Mutating a minibinder against a bacterial 2OG-Fe(II) oxygenase

The target is a bacterial 2OG-Fe(II) oxygenase: MTECEEACAQGEFRKAGVGRGRALEVREEIRSDQVLWLEPGTGSTEQLAYLAQLEVLRLALNQRFFLGLFDFEGHFAIYPEGAFYKPHLDRHAGTSERTITVILYLNPDWQPGDGGELKLWTTSGEKSGAFELIEPRLGTMVCFLAGEFWHEVLPAHKTRMSITGWFRAR

The starting binder has 66 residues: MKKKLKPYTAEEADKTKSGRAYLEVVEELRKNGIPPSLDSFLVDEDDDDDDKPPKLDILILNWFAN

Modelled complex:
């Protein structure tokens, strides 16, 4: 938490882009969060501890669900007041190895009405029908198949922080 | 074509093959000093088919890291 806030204050975050590969571009009408990618081997003590915890999770998921997950890639994400991310899938041609989306929310004291919910459609491949609304409360972790479930971030009414990433498989 | 997912709470996890697998994942994390708990999950309505392995679709944990 504190390290994310300090990095943001120091201007280390970048506006997030959409698209793939070298065609990646910032499109604030589609997403308006800011990100700071986690770098293996160079992070703070807290970042390295989280990555180590995710290694245990990765191996446990591989064993029980017969998955071929080989690593994790992720970033801090900050949604300032009013920020959002329109409906999308996390796996596409430029990110085809993304298998499981993993989001850890970092916001203490998030209340109903603060917005910023994850809206997660629960019919594979469909941006319609049944969905879950998940409040970004400190300690909530959401995991889902990155290529199957459409989702969006509804407008946040105050600063919303998370660690968002993906377990990848070949 | 698309299968319906049914939501389950942590208290209902032992009713499904995938829910039982999630409980095993949580136990493995706890053995390694990571204290998550299962909050809820959604699974296919045919999750208990004896011929199918457990499947991860949507999982929600309380990671417990403050």
């Amino acid at each position: 938490m504190t390290e994310c806030e300090e990095a943001c204050a120091q201007g280390e975050f970048r506006k997030a882009g959409v698209g793939r590969g070298r065609a990646l571009e910032v499109r604030e009408e589609i997403r308006s969060d800011q990100v700071l990618w986690l770098e293996p081997g160079t992070g703070s003590t807290e970042q390295l501890a989280y990555l180590a915890q995710l290694e245990v999770l990765r191996l446990a998921l591989n064993q029980r669900f017969f998955l071929g997950l080989f690593d994790f890639e992720g970033h801090f994400a900050i949604y300032p007041e009013g920020a959002f991310y329109k409906p999308h899938l996390d796996r596409h041609a430029g990110t085809s190895e993304r298998t499981i989306t993993v989001i850890l929310y970092l916001n203490p004291d998030w209340q109903p009405g603060d917005g910023g919910e994850l809206k997660l459609w629960t019919t594979s491949g469909e941006k319609s029908g049944a969905f879950e609304l998940i409040e970004p409360r400190l300690g909530t972790m959401v995991c889902f198949l990155a290529g199957e479930f459409w989702h969006e971030v509804l407008p946040a009414h105050k600063t919303r922080m998370s660690i968002t990433g993906w377990f990848r498989a070949r | 074509m698309k299968k319906k997912l049914k939501p389950y709470t942590a208290e209902e996890a032992d009713k499904t093959k995938s829910g039982r697998a999630y409980l095993e994942v949580v136990e493995e994390l706890r053995k390694n000093g990571i204290p998550p708990s299962l909050d809820s999950f959604l699974v296919d309505e045919d999750d208990d088919d004896d011929d199918k392995p457990p499947k991860l679709d949507i999982l929600i944990l309380n990671w417990f890291a403050n």

Every structure and binding outcome here is predicted rather than measured.

The first variant puts phenylalanine in place of the binder's Tyr22, arginine in place of Lys55, proline in place of Leu59 and methionine in place of Phe64. Predicted recognition of the target is far poorer, so the start remains the working design. No reliable complex emerges. Binder Leu59 normally makes a backbone hydrogen bond with target Cys143, and proline, lacking an amide hydrogen, could disrupt that strand pairing.

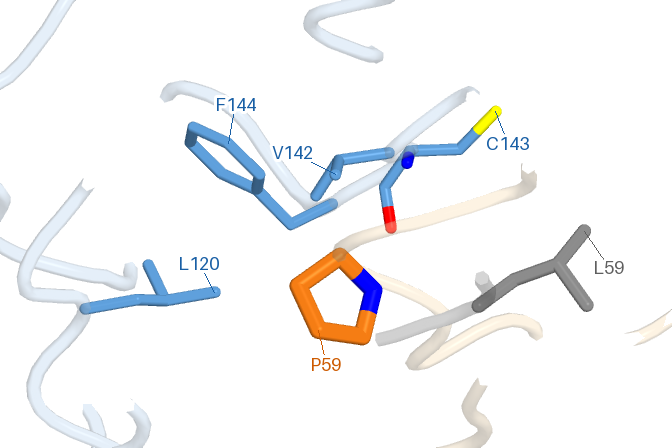
Proline in place of Leu59, overlaid on the earlier pose, with the old side chain gray, the new one orange and target residues, including Cys143, blue. Only one of the repeated predictions is pictured each time, with dashes for its possible hydrogen bonds; a bond that most other predictions lack is treated as absent in the text.

Aspartate in place of Tyr22, glutamine in place of Glu28, arginine in place of Ile58 and alanine in place of Asn62 yield a binder predicted to grip far less firmly. Its placement is uncertain, but the old contacts suggest a cause. Binder Ile58 sits against target Leu120, Thr122 and Phe149, and Tyr22 against target Phe65, so charges land on largely nonpolar surfaces.

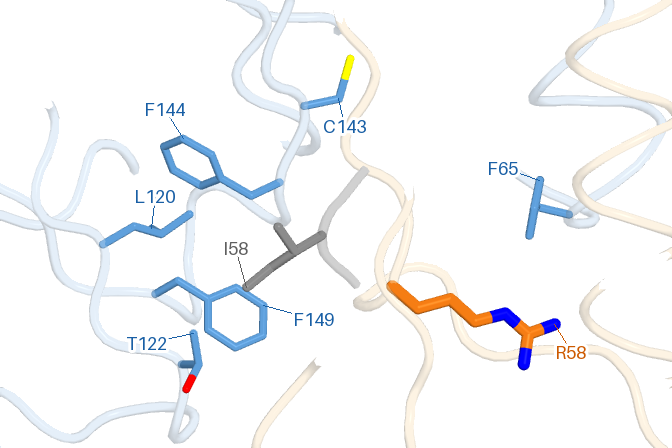
Arginine in place of Ile58, overlaid on the earlier pose beside target Leu120, Thr122 and Phe149.

When introduced into this binder, isoleucine in place of Leu59 and aspartate in place of Asn66 impair predicted binding. Isoleucine keeps the hydrogen bond and packing with target Cys143, and position 66 has no lasting contact either way, so the contacts leave the loss unexplained.

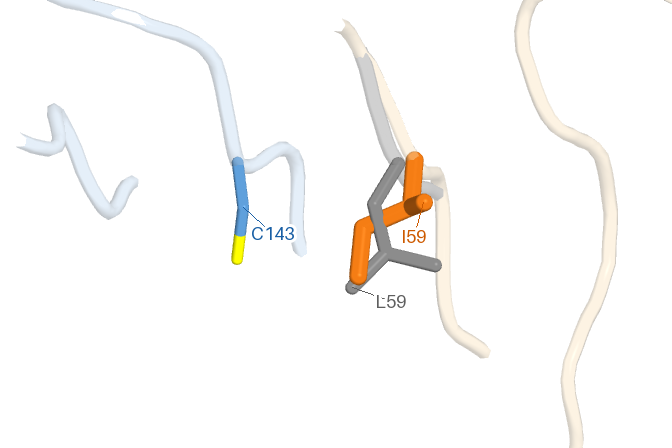
Isoleucine in place of Leu59, beside target Cys143.

Glutamine in place of Leu23 and aspartate in place of Asn62 leave predicted binding about where it was. Position 23, in the binder's second helix, stays off the interface, while either residue at 62 only grazes target Gly139. The working design is unchanged.

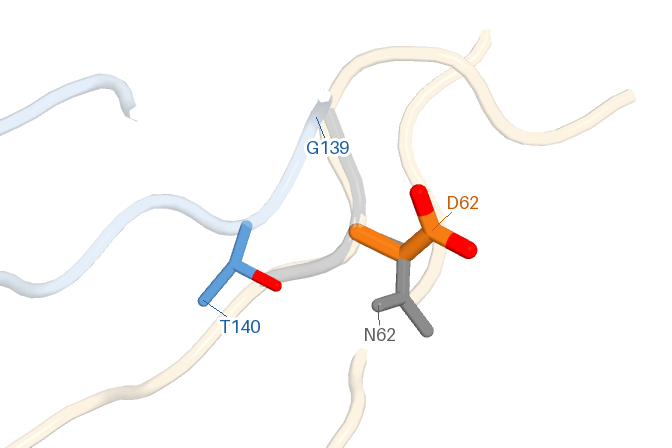
Aspartate in place of Asn62, near target Gly139 and Thr140.

Tryptophan in place of Leu29, with methionine in place of Lys55, is expected to impair binding. From the second helix, Leu29 meets target Val56 and Leu57. Tryptophan also reaches target Met141 and hydrogen-bonds to Gln53, but binder Ile34 loses its hold on target Gln53 and Val56, perhaps crowded out by the ring. Methionine gives up the lysine's faint contacts with target Leu145 and Glu148.

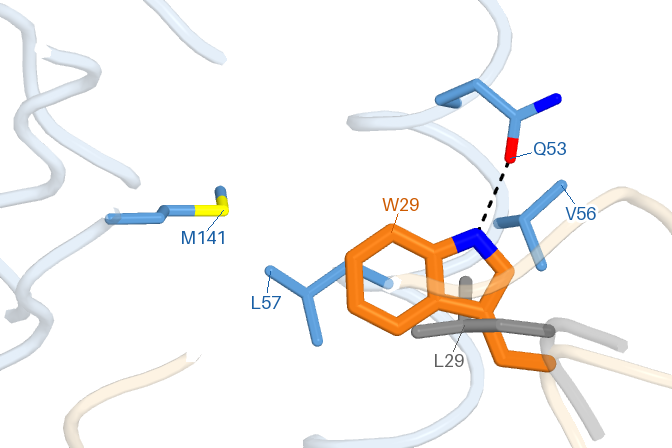
Tryptophan in place of Leu29, with target Gln53, Val56, Leu57 and Met141.

With arginine in place of Tyr22 and alanine in place of Leu29, predicted recognition is far poorer than in the working design. Arginine only brushes target Phe65, where tyrosine rested, and alanine loses target Leu57 and hardly reaches Val56. The helix seems to need more hydrophobic contact than this pair provides.

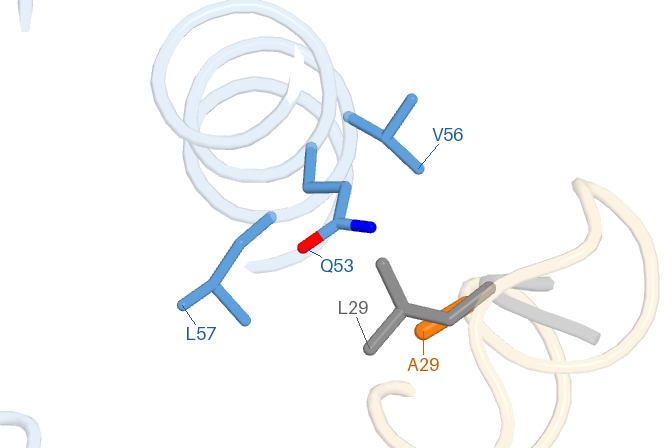
Alanine in place of Leu29, with target Gln53, Val56 and Leu57.

Aspartate in place of Leu56 and glutamate in place of Asp57 yield a much weaker predicted grip, with no dependable placement. In the binder's loop, Leu56 nestles among target Leu61, Phe65, Ile100 and Leu145, where burying a carboxylate would likely be costly. Glutamate at 57 preserves a negative charge that already lay near target Glu148.

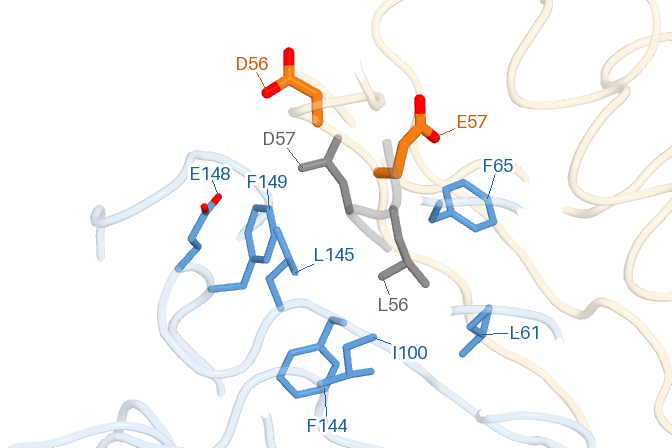
Aspartate in place of Leu56 and glutamate in place of Asp57, overlaid on the earlier pose near target Phe65, Ile100 and Glu148.

Introduced together, leucine in place of Pro7, arginine in place of Tyr8, lysine in place of Asp14 and arginine in place of Ser40 improve predicted binding. None of the old residues had a steady target contact. Now Leu7 grazes target Glu132, Arg40 brushes target Glu132, Leu133 and Ile134, and binder Ile60 gains packing against target Val142. Positive charge near Glu132 may help, though no mutation is tested alone. All four enter the working design.

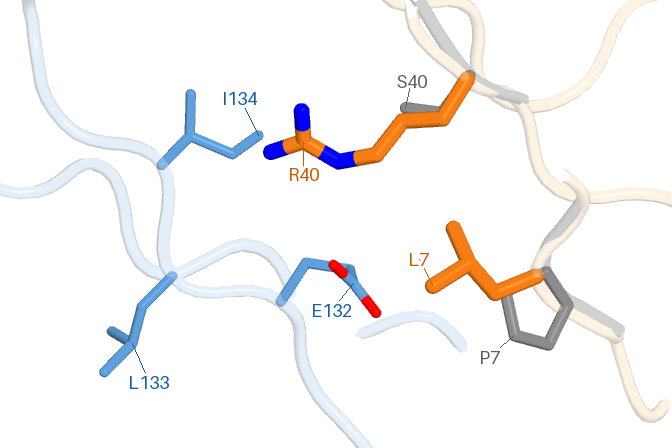
Arginine in place of Ser40 and leucine in place of Pro7, near target Glu132, Leu133 and Ile134.

Phenylalanine in place of Pro53 and glutamine in place of Leu56 shift predicted binding sharply for the worse. Position 53 still meets target Phe66. Glutamine lies against target Phe65, Ile100 and Leu145 but loses target Leu61, and its polar amide is probably a poor match for that greasy pocket.

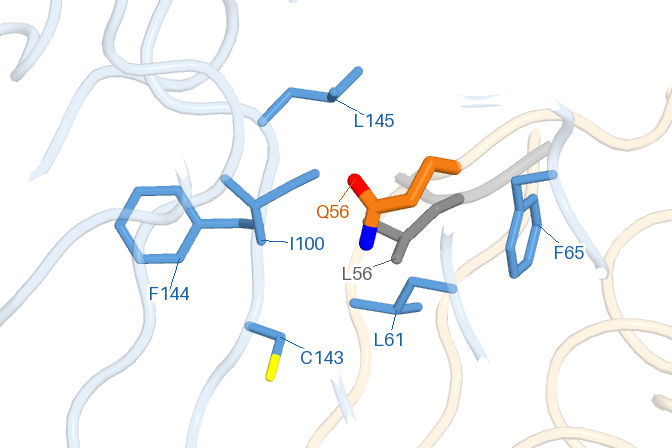
Glutamine in place of Leu56, among target Leu61, Phe65, Ile100 and Leu145.

Glutamine in place of Leu23, with alanine in place of Pro36, is expected to improve binding. Neither position holds a target contact before or after, and binder Glu28 loses its salt bridge to target Arg64, so the interface does not explain the gain. An effect on the binder's own fold is possible. Both mutations are carried forward.

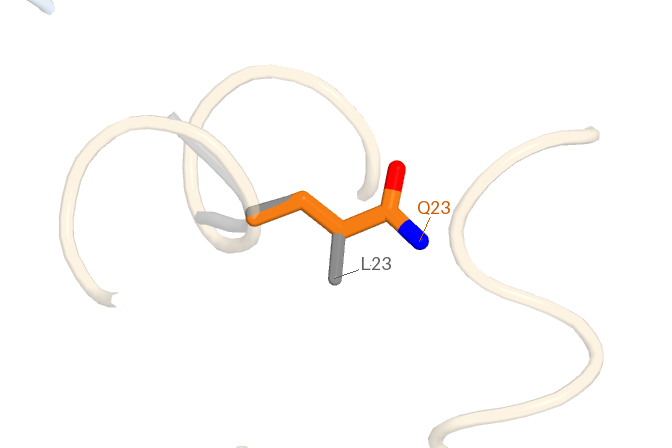
Glutamine in place of Leu23, with no target residue close enough to draw.

In the variant with serine in place of Lys55 and aspartate in place of Asn62, predicted recognition roughly equals that of the new working design. These positions shed only glancing contacts, with target Leu145, Glu148 and Thr140, which suggests those contribute little. Neither mutation is kept.

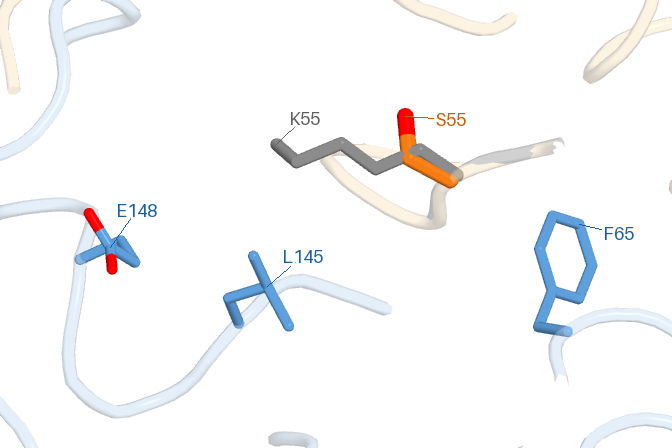
Serine in place of Lys55, near target Phe65, Leu145 and Glu148.

Aspartate in place of Tyr22, valine in place of Leu42, lysine in place of Ile60 and valine in place of Phe64 yield a binder modelled to grip far less firmly. Aspartate scarcely reaches target Phe65, Val42 lets go of target Thr122 and Glu132, and Val64 leaves target Leu138 and Gly139. Lysine trades target Ile134 and Val142 for Thr140. With packing lost so widely, no single mutation can be blamed.

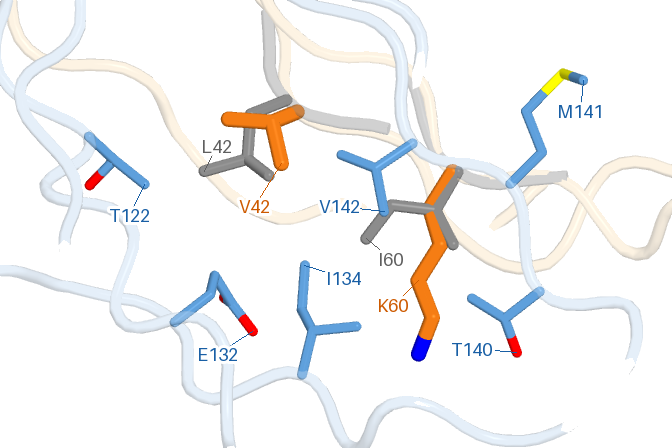
Lysine in place of Ile60 and valine in place of Leu42, with target Thr122, Glu132, Ile134 and Val142.

When introduced into the working design, asparagine in place of Lys55 and phenylalanine in place of Asp57 impair computed binding. Phenylalanine keeps the backbone bond to target Leu145 and the contact with Phe149, while removing a negative charge near target Glu148. That looks harmless, so the cost may lie elsewhere: binder Lys2 loses target Thr123, and binder Leu42 trades target Glu132 for Phe149.

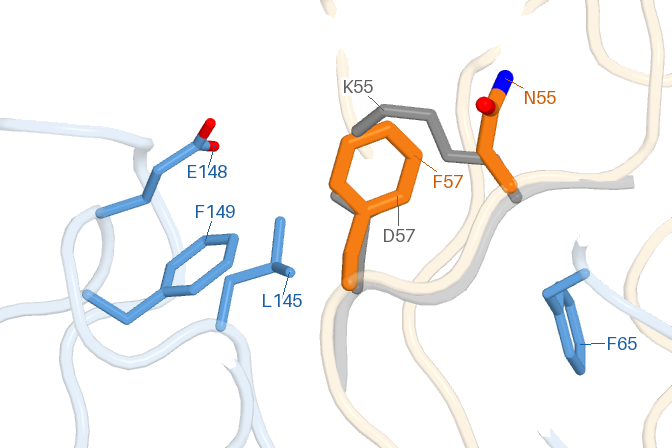
Phenylalanine in place of Asp57 and asparagine in place of Lys55, near target Leu145, Glu148 and Phe149.

Phenylalanine in place of Leu29 and aspartate in place of the binder's Leu61 cause a large unfavorable shift in predicted binding. Phenylalanine retains target Val56 and Leu57, and aspartate retains the backbone bond and packing with target Met141. However, a charge now lies against that nonpolar methionine, and binder Trp63 loses its hydrogen bond to target Gln53. Either could hurt, as could the extra bulk at 29.

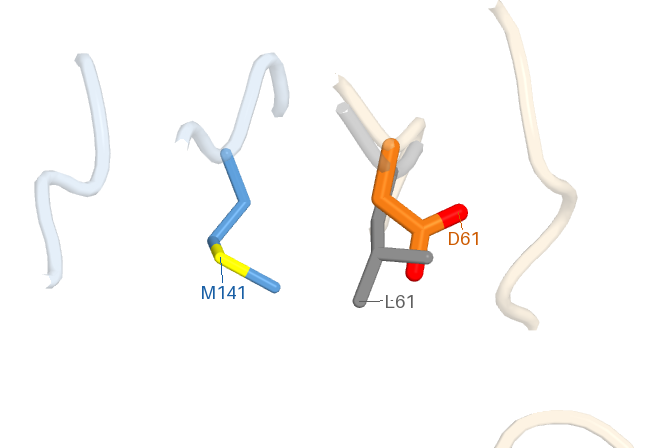
Aspartate in place of binder Leu61, beside target Met141.

Arginine in place of Lys2, serine in place of Tyr22, lysine in place of Leu29 and leucine in place of Ile58 are expected to impair binding severely. No trustworthy complex results. The changes at 2 and 58 are chemically mild, so suspicion falls on the helix, where polar residues replace those that covered target Phe65, Val56 and Leu57.

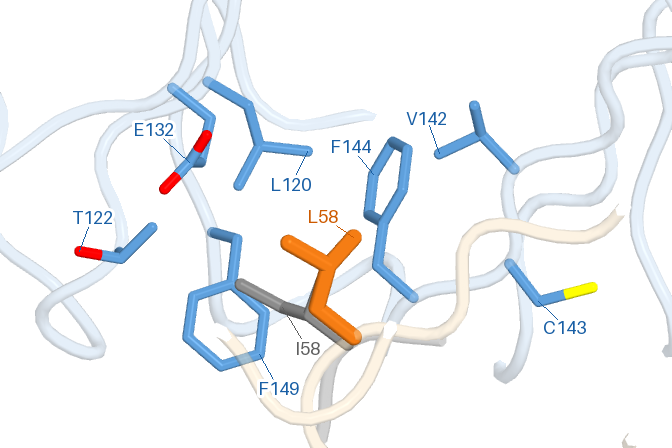
Leucine in place of Ile58, with target Leu120, Thr122, Phe144 and Phe149.

With leucine in place of Lys3, serine in place of Leu29, glutamine in place of Asn32 and lysine in place of Arg40, predicted recognition is poorer. Positions 3 and 32 keep their contacts. Serine, like alanine earlier, loses target Leu57 and only skims Val56, while lysine gives up the salt bridge that Arg40 makes to target Glu132 in the current working design. Both losses plausibly contribute.

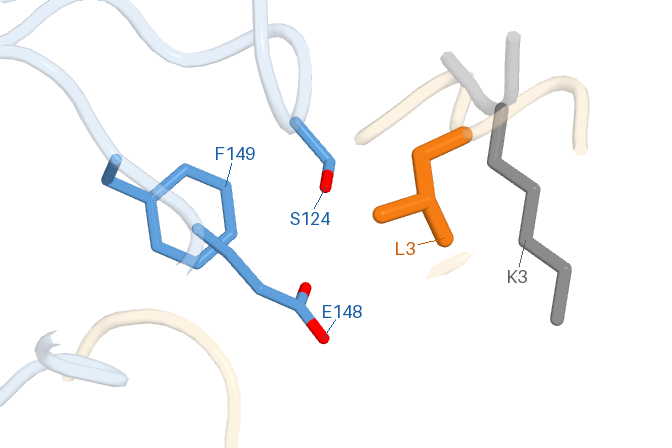
Leucine in place of Lys3, with target Ser124, Glu148 and Phe149.

Lysine in place of Glu24 and glutamine in place of Ile60 yield a binder predicted to grip about as firmly. Lysine still lies against target Arg64, without the salt bridge, and position 60 moves from target Ile134 and Val142 to Thr140. Neither the bridge nor that hydrophobic packing appears essential. The working design stands.

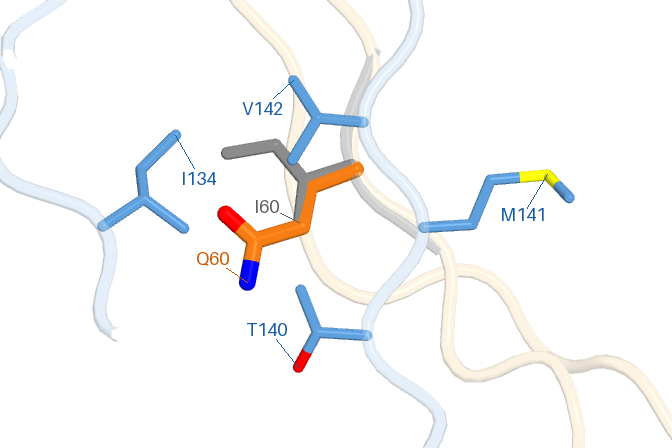
Glutamine in place of Ile60, near target Ile134, Thr140 and Val142.

Introducing isoleucine in place of both Leu56 and Asp57 has no clear effect on predicted binding, and the pair is not adopted. Ile56 keeps target Phe65 and Ile100 but loses target Leu61 and Leu145. Ile57 preserves the backbone bond to Leu145 and adds packing against it. Unlike aspartate or glutamine, isoleucine keeps position 56 nonpolar, which may explain the tolerance.

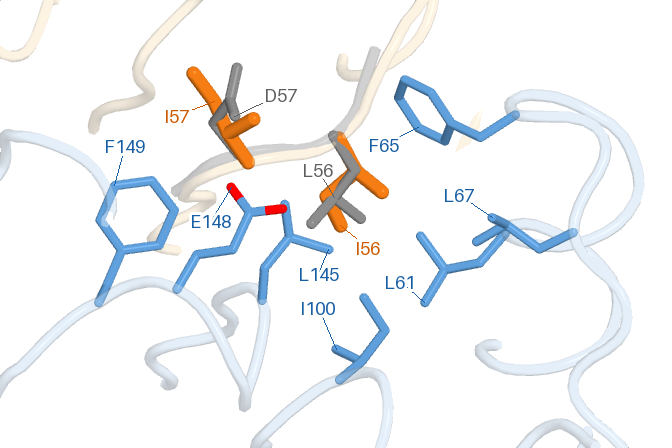
Isoleucine in place of Leu56 and Asp57, with target Phe65, Ile100, Leu145 and Phe149.

Phenylalanine in place of Val25, threonine in place of Ile58, tryptophan in place of binder Leu61 and serine in place of Asn62 shift predicted binding very unfavorably. The binder cannot be placed with confidence. Its Val25 normally fits against target Ala60, Leu61 and Arg64, and its own Leu61 against target Met141. Large rings may overfill both sites, while threonine brings a hydroxyl toward target Phe144 and Phe149.

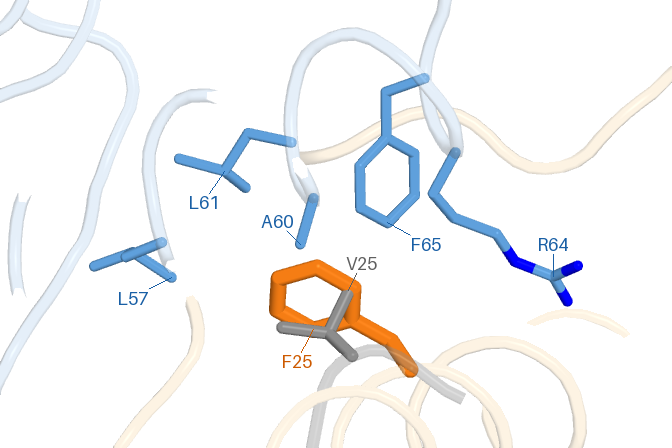
Phenylalanine in place of Val25, with target Ala60, Leu61 and Arg64.

The best design overall, predicted to bind better than the start, carries Leu7, Arg8, Lys14, Gln23, Ala36 and Arg40: MKKKLKLRTAEEAKKTKSGRAYQEVVEELRKNGIPASLDRFLVDEDDDDDDKPPKLDILILNWFAN

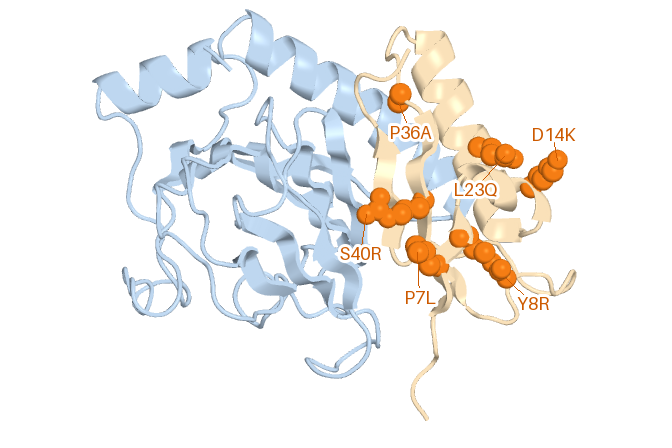
The whole final complex, with the target pale blue, the binder pale orange and side chains that differ from the start as orange spheres.

The predictions favor a binder that pairs its backbone with the target's and surrounds that pairing with hydrophobic side chains. Binder positions 57, 59, 61 and 63 hydrogen-bond to target Leu145, Cys143, Met141 and Gly139, respectively. Along this stretch, the favored residues are leucine or isoleucine at 56, isoleucine at 58 and leucine at 59 and 61. Binder Trp63, never mutated, rests against target Tyr50, Gln53, Leu57, Leu104 and Met141.

On the binder's second helix, the predictions favor an aromatic residue at 22 against target Phe65, a compact valine at 25 and a medium-sized leucine at 29. Every variant altering these fares worse, though always with other mutations present. The gains come from outside this core, including a set that places Arg40 near target Glu132, and binder positions 24, 55, 57, 60 and 62 tolerate some substitutions. The changes to avoid, by these predictions, are proline in the pairing strand, charged or polar groups at the hydrophobic anchors, and much larger or smaller side chains where the helices meet.